The target is a bacterial Ig domain-containing protein from Streptomyces.

Target sequence: MAPGERVQAAPKVQLWLTEDGKHWSTPDQPNQFRSVVDGNLDLSRPGVSLQAEQVEGRYFLSGLYHGKGDAASVTVVTGDGSVTGRVVHLAGQPGWGAWYATIPLPSGSHSTGREPNFVHSVTVRDAAGHTIATLSTR

Starting minibinder sequence: GIIVRQVYSSQDPGRQNFDVFKDGVQYDAVLYPEDGSDEFAADQDYVLRIREYDDDNRRRPAPVYRVRLTDSIDYDETAERITRILQ

A model of the two together, with the target as the first chain:
């Protein structure tokens, strides 16, 4: 995708990328950003991040990924099963990108701030099915 | 109000990362060991760094807060501390 190109990542959620990171908007926070250049990530090693927010009665899950290979898919394993999300990255081979998925609110969800415990893993793979990066909360 | 959302990372077992949003302004917050370890240890000094992003997604200089943890890292406790700092 081109820098600044917006995708409709979920109802009332737009997502776009710049060379500096992942951007997204929701009705409550219209200008959100997660940097790949602020020193919080070690891009020389594989990685996947995860954040969750409720939007329009569903969980919008998203994050950054980085690692060797050309990402083609993301699988999110939750307490309610597996969900296939989307991966996006800037043109060329920048070595990083964003992923996103929308799920229904989890059964027995709670307000403790421990929503990632419902998400068991996030795995990004290339077209051949090789793992580029994975996050496990278990 | 102030919104503090945890960001989980496969790379940071000994760190806590947060997206923070106050009145249209975004910050990132990171809790990490003062000694530079990449492992969690109870009863150790940590640094809480809170950085504001401006409209061009550039970082401003940020204050550093020292935090002593006596047991496991509690995400809710860190989020409350961030909230108090930014009020």
């Amino acid at each position: 995708m081109a820098p600044g190109e917006r995708v409709q990542a979920a109802p009332k959620v737009q997502l776009w990328l710049t060379e500096d990171g992942k951007h997204w908007s929701t009705p409550d926070q219209p200008n959100q950003f997660r940097s790949v250049v602020d020193g919080n990530l070690d891009l020389s090693r594989p990685g996947v991040s995860l954040q969750a927010e409720q939007v329009e009665g569903r969980y919008f899950l998203s994050g950054l990924y980085h690692g060797k290979g050309d990402a083609a898919s993301v699988t999110v394993v939750t307490g309610d099963g597996s969900v296939t999300g989307r991966v996006v990255h800037l043109a060329g081979q920048p070595g990083w990108g964003a992923w996103y998925a929308t799920i229904p609110l989890p059964s027995g969800s709670h307000s403790t701030g421990r929503e990632p415990n419902f998400v068991h893993s996030v795995t990004v793979r290339d077209a051949a099915g090789h793992t580029i990066a994975t996050l496990s909360t278990r | 109000g102030i919104i503090v959302r945890q960001v989980y990372s496969s790379q940071d077992p000994g760190r806590q990362n947060f997206d923070v949003f106050k009145d249209g302004v975004q910050y990132d917050a990171v809790l990490y060991p003062e000694d530079g370890s990449d492992e969690f240890a109870a009863d150790q000094d940590y640094v809480l760094r809170i950085r504001e992003y401006d409209d061009d997604n550039r970082r401003r200089p940020a204050p550093v807060y020292r935090v002593r943890l006596t047991d496991s890292i509690d995400y809710d406790e860190t989020a409350e501390r961030i909230t108090r700092i930014l009020q």

All structures and outcomes here are computed, and none has been tested by experiment.

The first candidate makes two replacements in the binder, Q26S and N57H, and the predicted effect is neutral. Serine on strand 3 gives up glutamine's packing against target F33 but keeps the hydrogen bond to its backbone and adds one to the backbone of target N31. Histidine rests on F33 much as asparagine does. The starting design remains the reference.

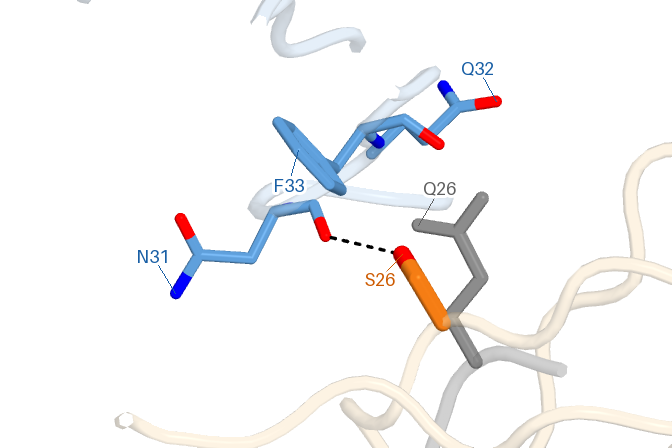
Q26S is shown near target N31, Q32 and F33, with the old side chain gray, the new one orange and target residues blue. In every panel, a dashed line is a polar contact in that particular model; the discussion ignores those that don't recur across predictions.

D19E, N57H and R59L together have a positive predicted effect. On strand 2, glutamate keeps the hydrogen bond to target Q51 but loses the salt bridge to R34. The loop histidine now touches target H23 as well as F33, while leucine lies against target D38 without arginine's hydrogen bond to its backbone. With polar contacts lost, the gain has no obvious explanation. All three are carried into the new reference.

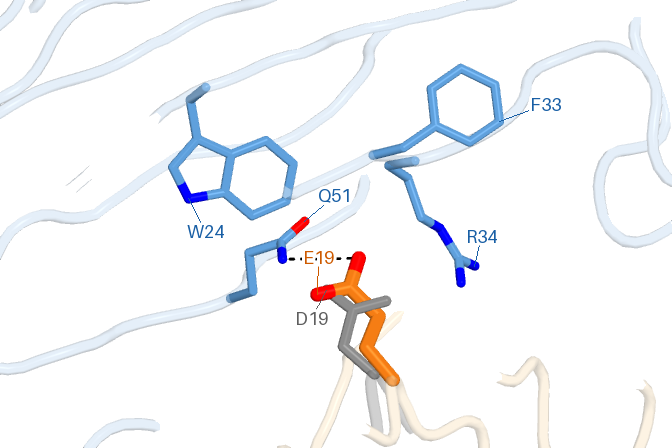
D19E is shown with target W24, F33, R34 and Q51.

For S10M with D28L, the predicted effect is strongly negative. Binder S10, just past strand 1, holds the backbone of target V48 through both its main chain and its hydroxyl. Methionine loses both bonds, retaining only contact with target L135. Leucine at 28 likewise trades a hydrogen bond to target N40 for simple packing. Greasy side chains seem a poor substitute at one or both positions.

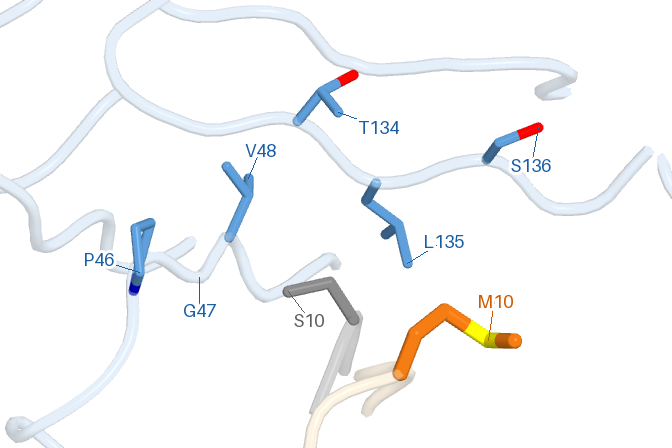
S10M is shown beside target P46, G47, V48 and L135.

R49Q and Y53L, both on strand 4, leave the prediction essentially unchanged and are not kept. Glutamine drops arginine's hydrogen bond to target N40. Leucine preserves tyrosine's contact with target F33 but cannot hydrogen bond to D38. Neither bond appears essential in this setting.

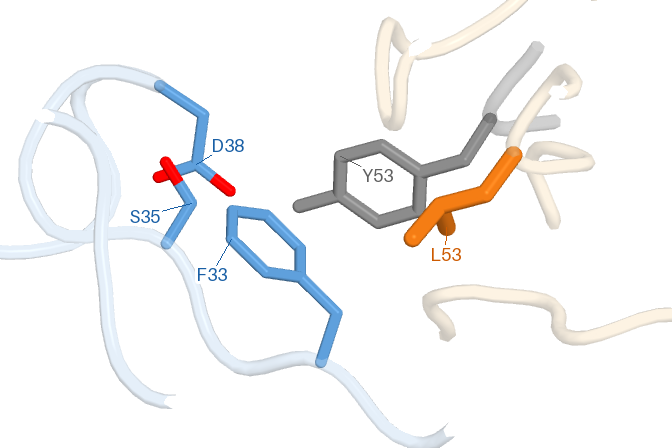
Y53L is shown with target F33, S35 and D38.

Pairing N17D with Y53R gives a positive predicted effect. Asparagine on strand 2 only grazes target R34, whereas aspartate forms a salt bridge with it, and binder E19 now does too. Arginine at 53 still lies against target F33 and turns the hydrogen bond with D38 into a salt bridge. Matching charges at both sites plausibly explains the gain, though their shares cannot be separated. This becomes the reference.

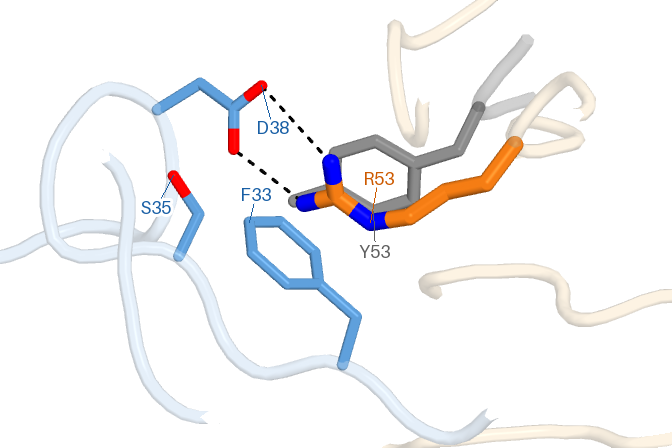
Y53R is shown with target F33, S35 and D38.

D17E and R53K conserve both charges, yet the predicted effect is strongly negative. Glutamate still pairs with target R34, although binder E19 stops doing so. Lysine hydrogen bonds to the backbone of target F33, abandoning both the packing against that residue and the D38 salt bridge. Arginine's flat guanidinium group may serve these two partners in a way that an amine cannot.

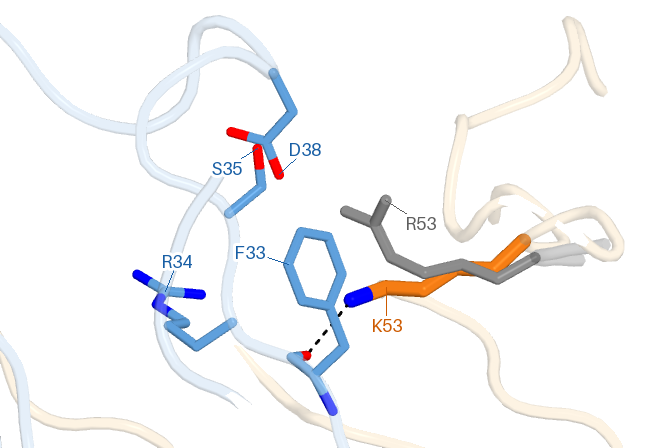
R53K is shown among target F33, R34, S35 and D38.

With D12W and L59F, two loop replacements, the predicted effect is neutral. Tryptophan exchanges a hydrogen bond to target N40 for packing along N40, L41 and D42, and phenylalanine sits against target D38 as leucine does. The rings are accommodated without evident benefit, so the reference stands.

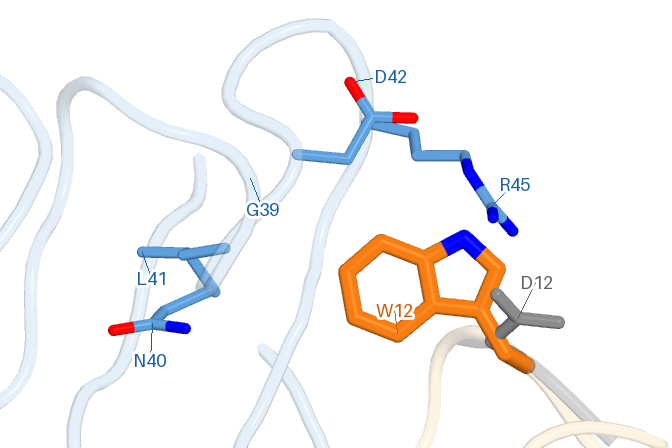
D12W is shown along target G39, N40, L41, D42 and R45.

The candidate carrying Y8L and T78V is also neutral in the prediction and is set aside. Position 8 on strand 1 pairs with target L50 through the main chain, which leucine does equally well, and it keeps the packing against L50 and P116. Position 78, on the helix, has no lasting target contact either way.

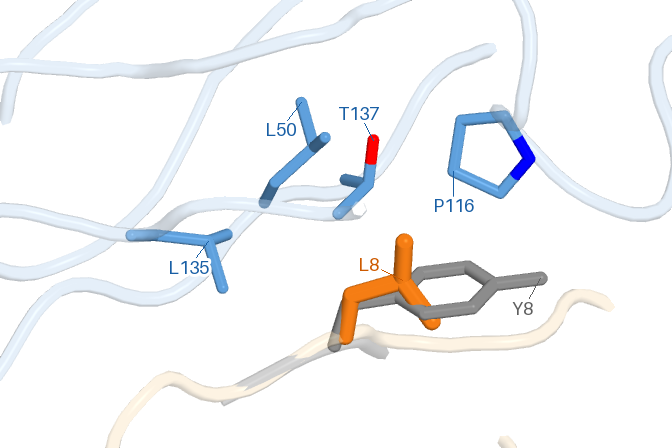
Y8L is shown with target L50, P116, L135 and T137.

Combining F21E with R53K has a large negative predicted effect. Phenylalanine on strand 2 covers target Q29 and Q32; glutamate hydrogen bonds to Q29 but leaves Q32. Lysine again reaches the backbone of target F33 and misses D38. Binder R5 also loses its salt bridge to target E53. This repeat casts suspicion on lysine, although it is never tested alone.

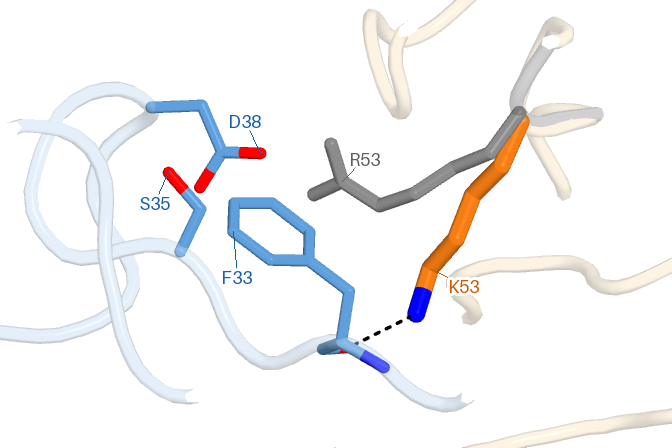
R53K is shown with target F33, S35 and D38.

R15K with E19Q makes no appreciable predicted difference, and neither is retained. Lysine in the loop lets go of target N40. Glutamine loses the salt bridge to target R34 but keeps the Q51 hydrogen bond, adds one to Q32 and touches W24. Position 19 apparently can do without a charge, perhaps because binder D17 is there to pair with R34.

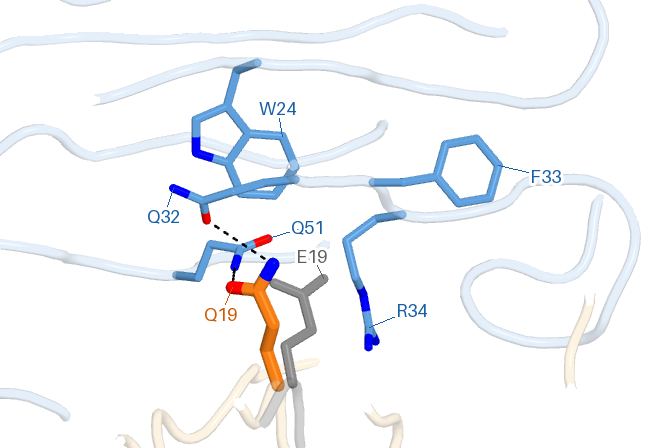
E19Q is shown amid target W24, Q32, F33, R34 and Q51.

The predicted effect of S9N with Y75F is positive. Serine on strand 1 makes only glancing contact, while the longer asparagine hydrogen bonds to the backbone of target N40. Nearby, binder Q11 gains contact with target L41, though binder Y8 leaves P116. Position 75 on the helix does not engage the target with either ring. The new bond is the more visible explanation, but an effect within the binder is possible. Both enter the reference.

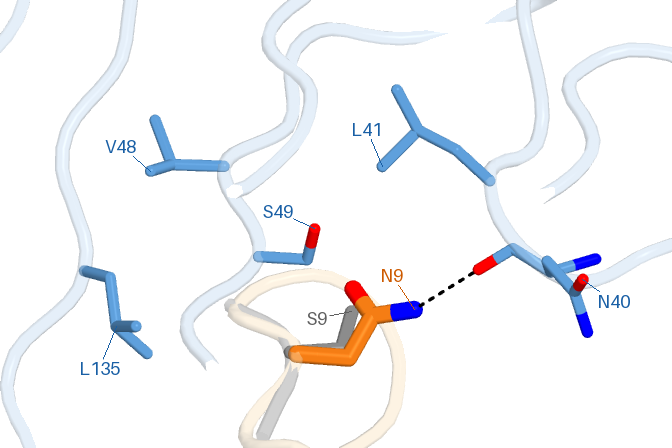
S9N is shown near target N40, L41, V48, S49 and L135.

E19D and H57N restore two starting residues, with a neutral predicted effect. Aspartate loses contact with target W24 but still engages R34 and Q51, and asparagine still meets target F33. The reference keeps E19 and H57, although here they offer no clear advantage.

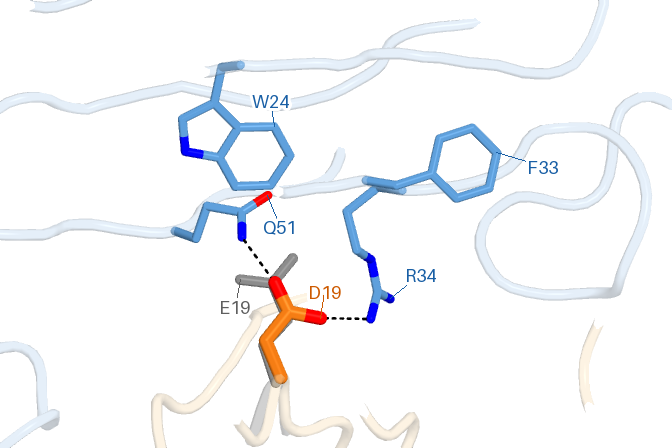
E19D is shown with target W24, F33, R34 and Q51.

R5W and F21L produce a negative predicted effect. Arginine on strand 1 hydrogen bonds to target Q32 and forms a salt bridge with E53, whereas tryptophan merely leans on E53. Leucine at 21 touches target Q29 but no longer Q32, and binder E19 loses its R34 salt bridge. Both replacements withdraw from Q32, and either could account for the decline.

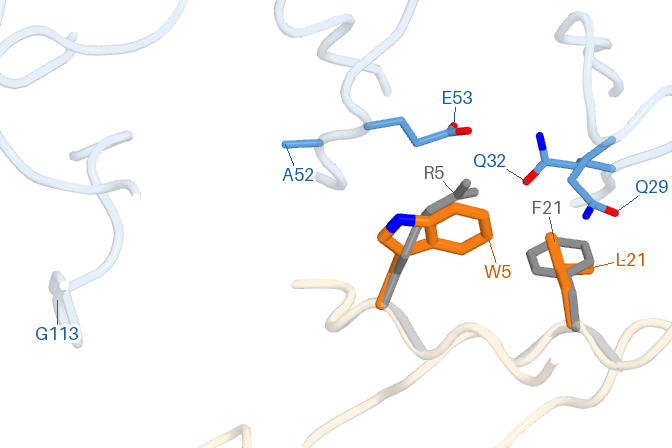
R5W and F21L are shown with target Q29, Q32, A52, E53 and G113.

For Y8S together with E19W, the predicted effect is negative. Serine keeps the main-chain pairing with target L50 but loses tyrosine's contacts with E115 and T137, including a hydrogen bond to E115. Tryptophan lies against target Q29 and Q32, giving up R34 and Q51. The cost may come from too little bulk at 8, the loss of a compact polar group at 19, or both.

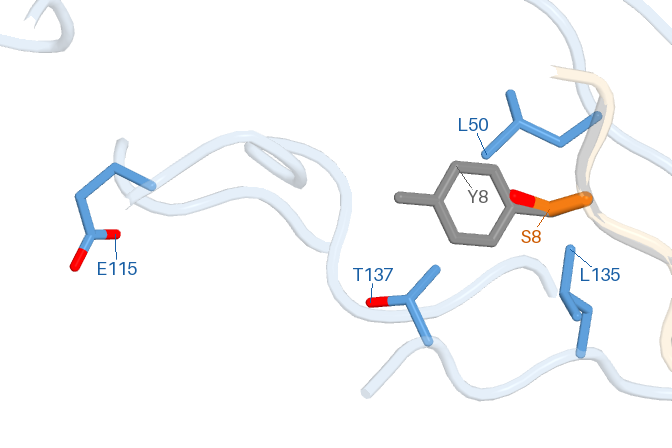
Y8S is shown with target L50, E115, L135 and T137.

S10I with L59F comes out negative in the prediction. Like methionine, isoleucine touches target L135 but loses both bonds to V48, and binder D12 also loses a salt bridge it has formed with target R45. Phenylalanine at 59 still contacts target D38 and was tolerated earlier, so position 10 is the likelier cause.

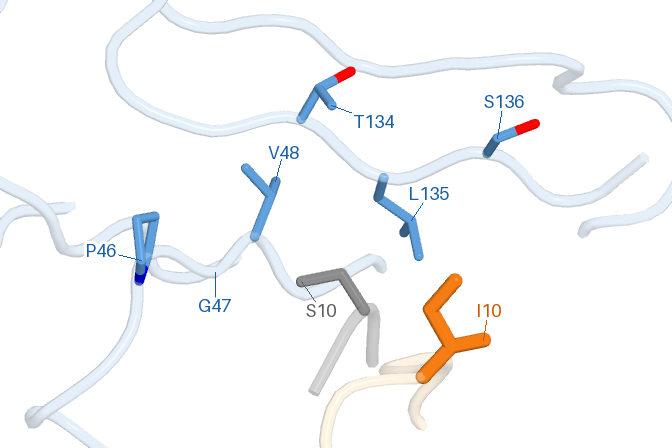
S10I is shown beside target P46, G47, V48 and L135.

D17T and R53Q carry a strongly negative predicted effect. Threonine only brushes target R34. Glutamine stays against target F33 but loses the D38 salt bridge and a hydrogen bond to N40. Binder Q11 and D12 also lose polar contacts with target R45. Removing both charges reinforces the inference that this pair of positions matters.

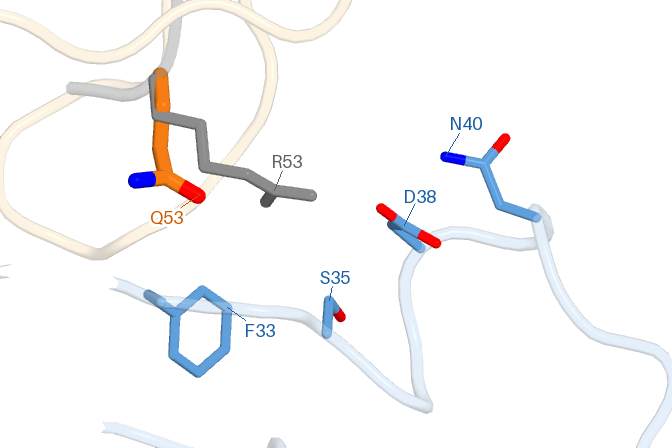
R53Q is shown with target F33, S35, D38 and N40.

When D12Y accompanies F21N, the predicted effect is negative. Tyrosine gives up the salt bridge to target R45 and makes little contact in return. Asparagine, like the other substitutes at 21, keeps target Q29 but loses Q32. Tryptophan was tolerated at 12, which points toward position 21, although that earlier reference lacked the R45 salt bridge.

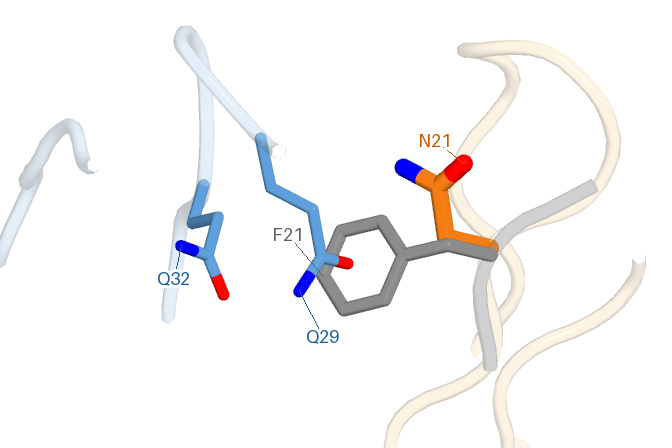
F21N is shown with target Q29 and Q32.

Y8L, D76A and E77A have a neutral predicted effect and are not adopted. Leucine keeps the pairing with target L50 and touches P116 in place of E115, L135 and T137. The two helix acids have little or no target contact to lose. Meanwhile binder I3, R5 and Q6 gain contacts with target R114, possibly offsetting the loss of tyrosine's.

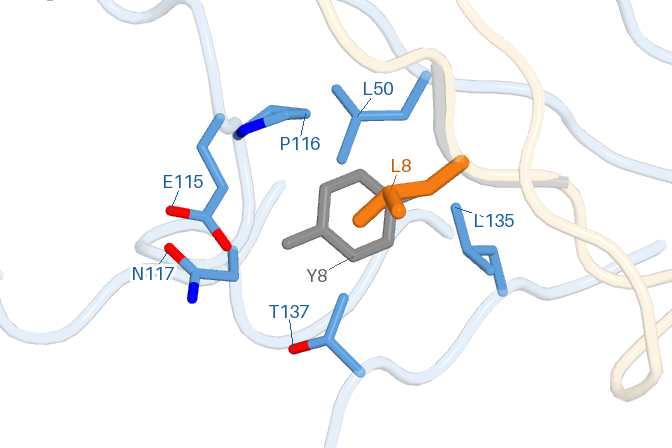
Y8L is shown with target L50, E115, P116, L135 and T137.

The best design is the reference carrying S9N, N17D, D19E, Y53R, N57H, R59L and Y75F. Its predicted interface is confident and far better than that of the starting design.

Final sequence: GIIVRQVYNSQDPGRQDFEVFKDGVQYDAVLYPEDGSDEFAADQDYVLRIRERDDDHRLRPAPVYRVRLTDSIDFDETAERITRILQ

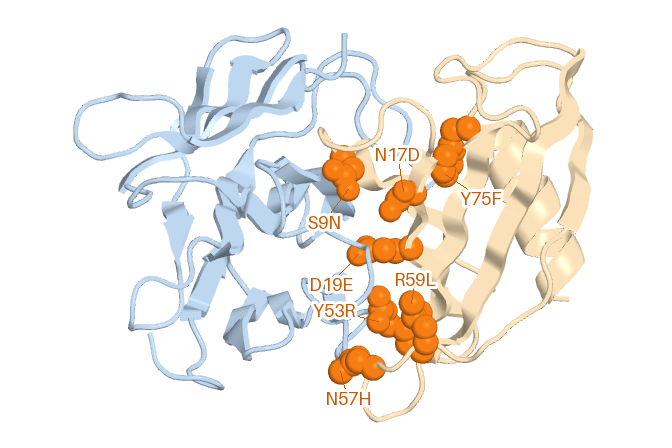
The final complex is shown with the target pale blue, the binder pale orange and the side chains that differ from the start as orange spheres.

The predictions favor a binder that pairs its backbone with target V48 and L50 and matches the charges nearby. Since replacements always came in groups, individual preferences remain inferences. Along the first strand and its loop, they favor arginine at 5 for target Q32 and E53, tyrosine or leucine at 8, asparagine at 9 for the N40 backbone, and serine at 10, whose small hydroxyl reaches the V48 backbone. Binder Q11, never varied, bonds to the backbone of target D42, R45 and P46.

Across the sheet, the favored arrangement is aspartate at 17 for target R34, arginine at 53 for F33 and D38, and phenylalanine at 21 over Q29 and Q32. Position 19 accepts aspartate, glutamate or glutamine, all of which reach target Q51. Positions 57 and 59 and the helix sites sampled look more permissive.

The predictions argue against bulky hydrophobic residues at 10, lysine or glutamine in place of R53, and giving up the ring at 21. They also suggest caution over moving away from aspartate at 17, shrinking position 8 to serine, or putting leucine at 28 or tryptophan at 5 or 19, where greasy contact displaces specific polar bonds.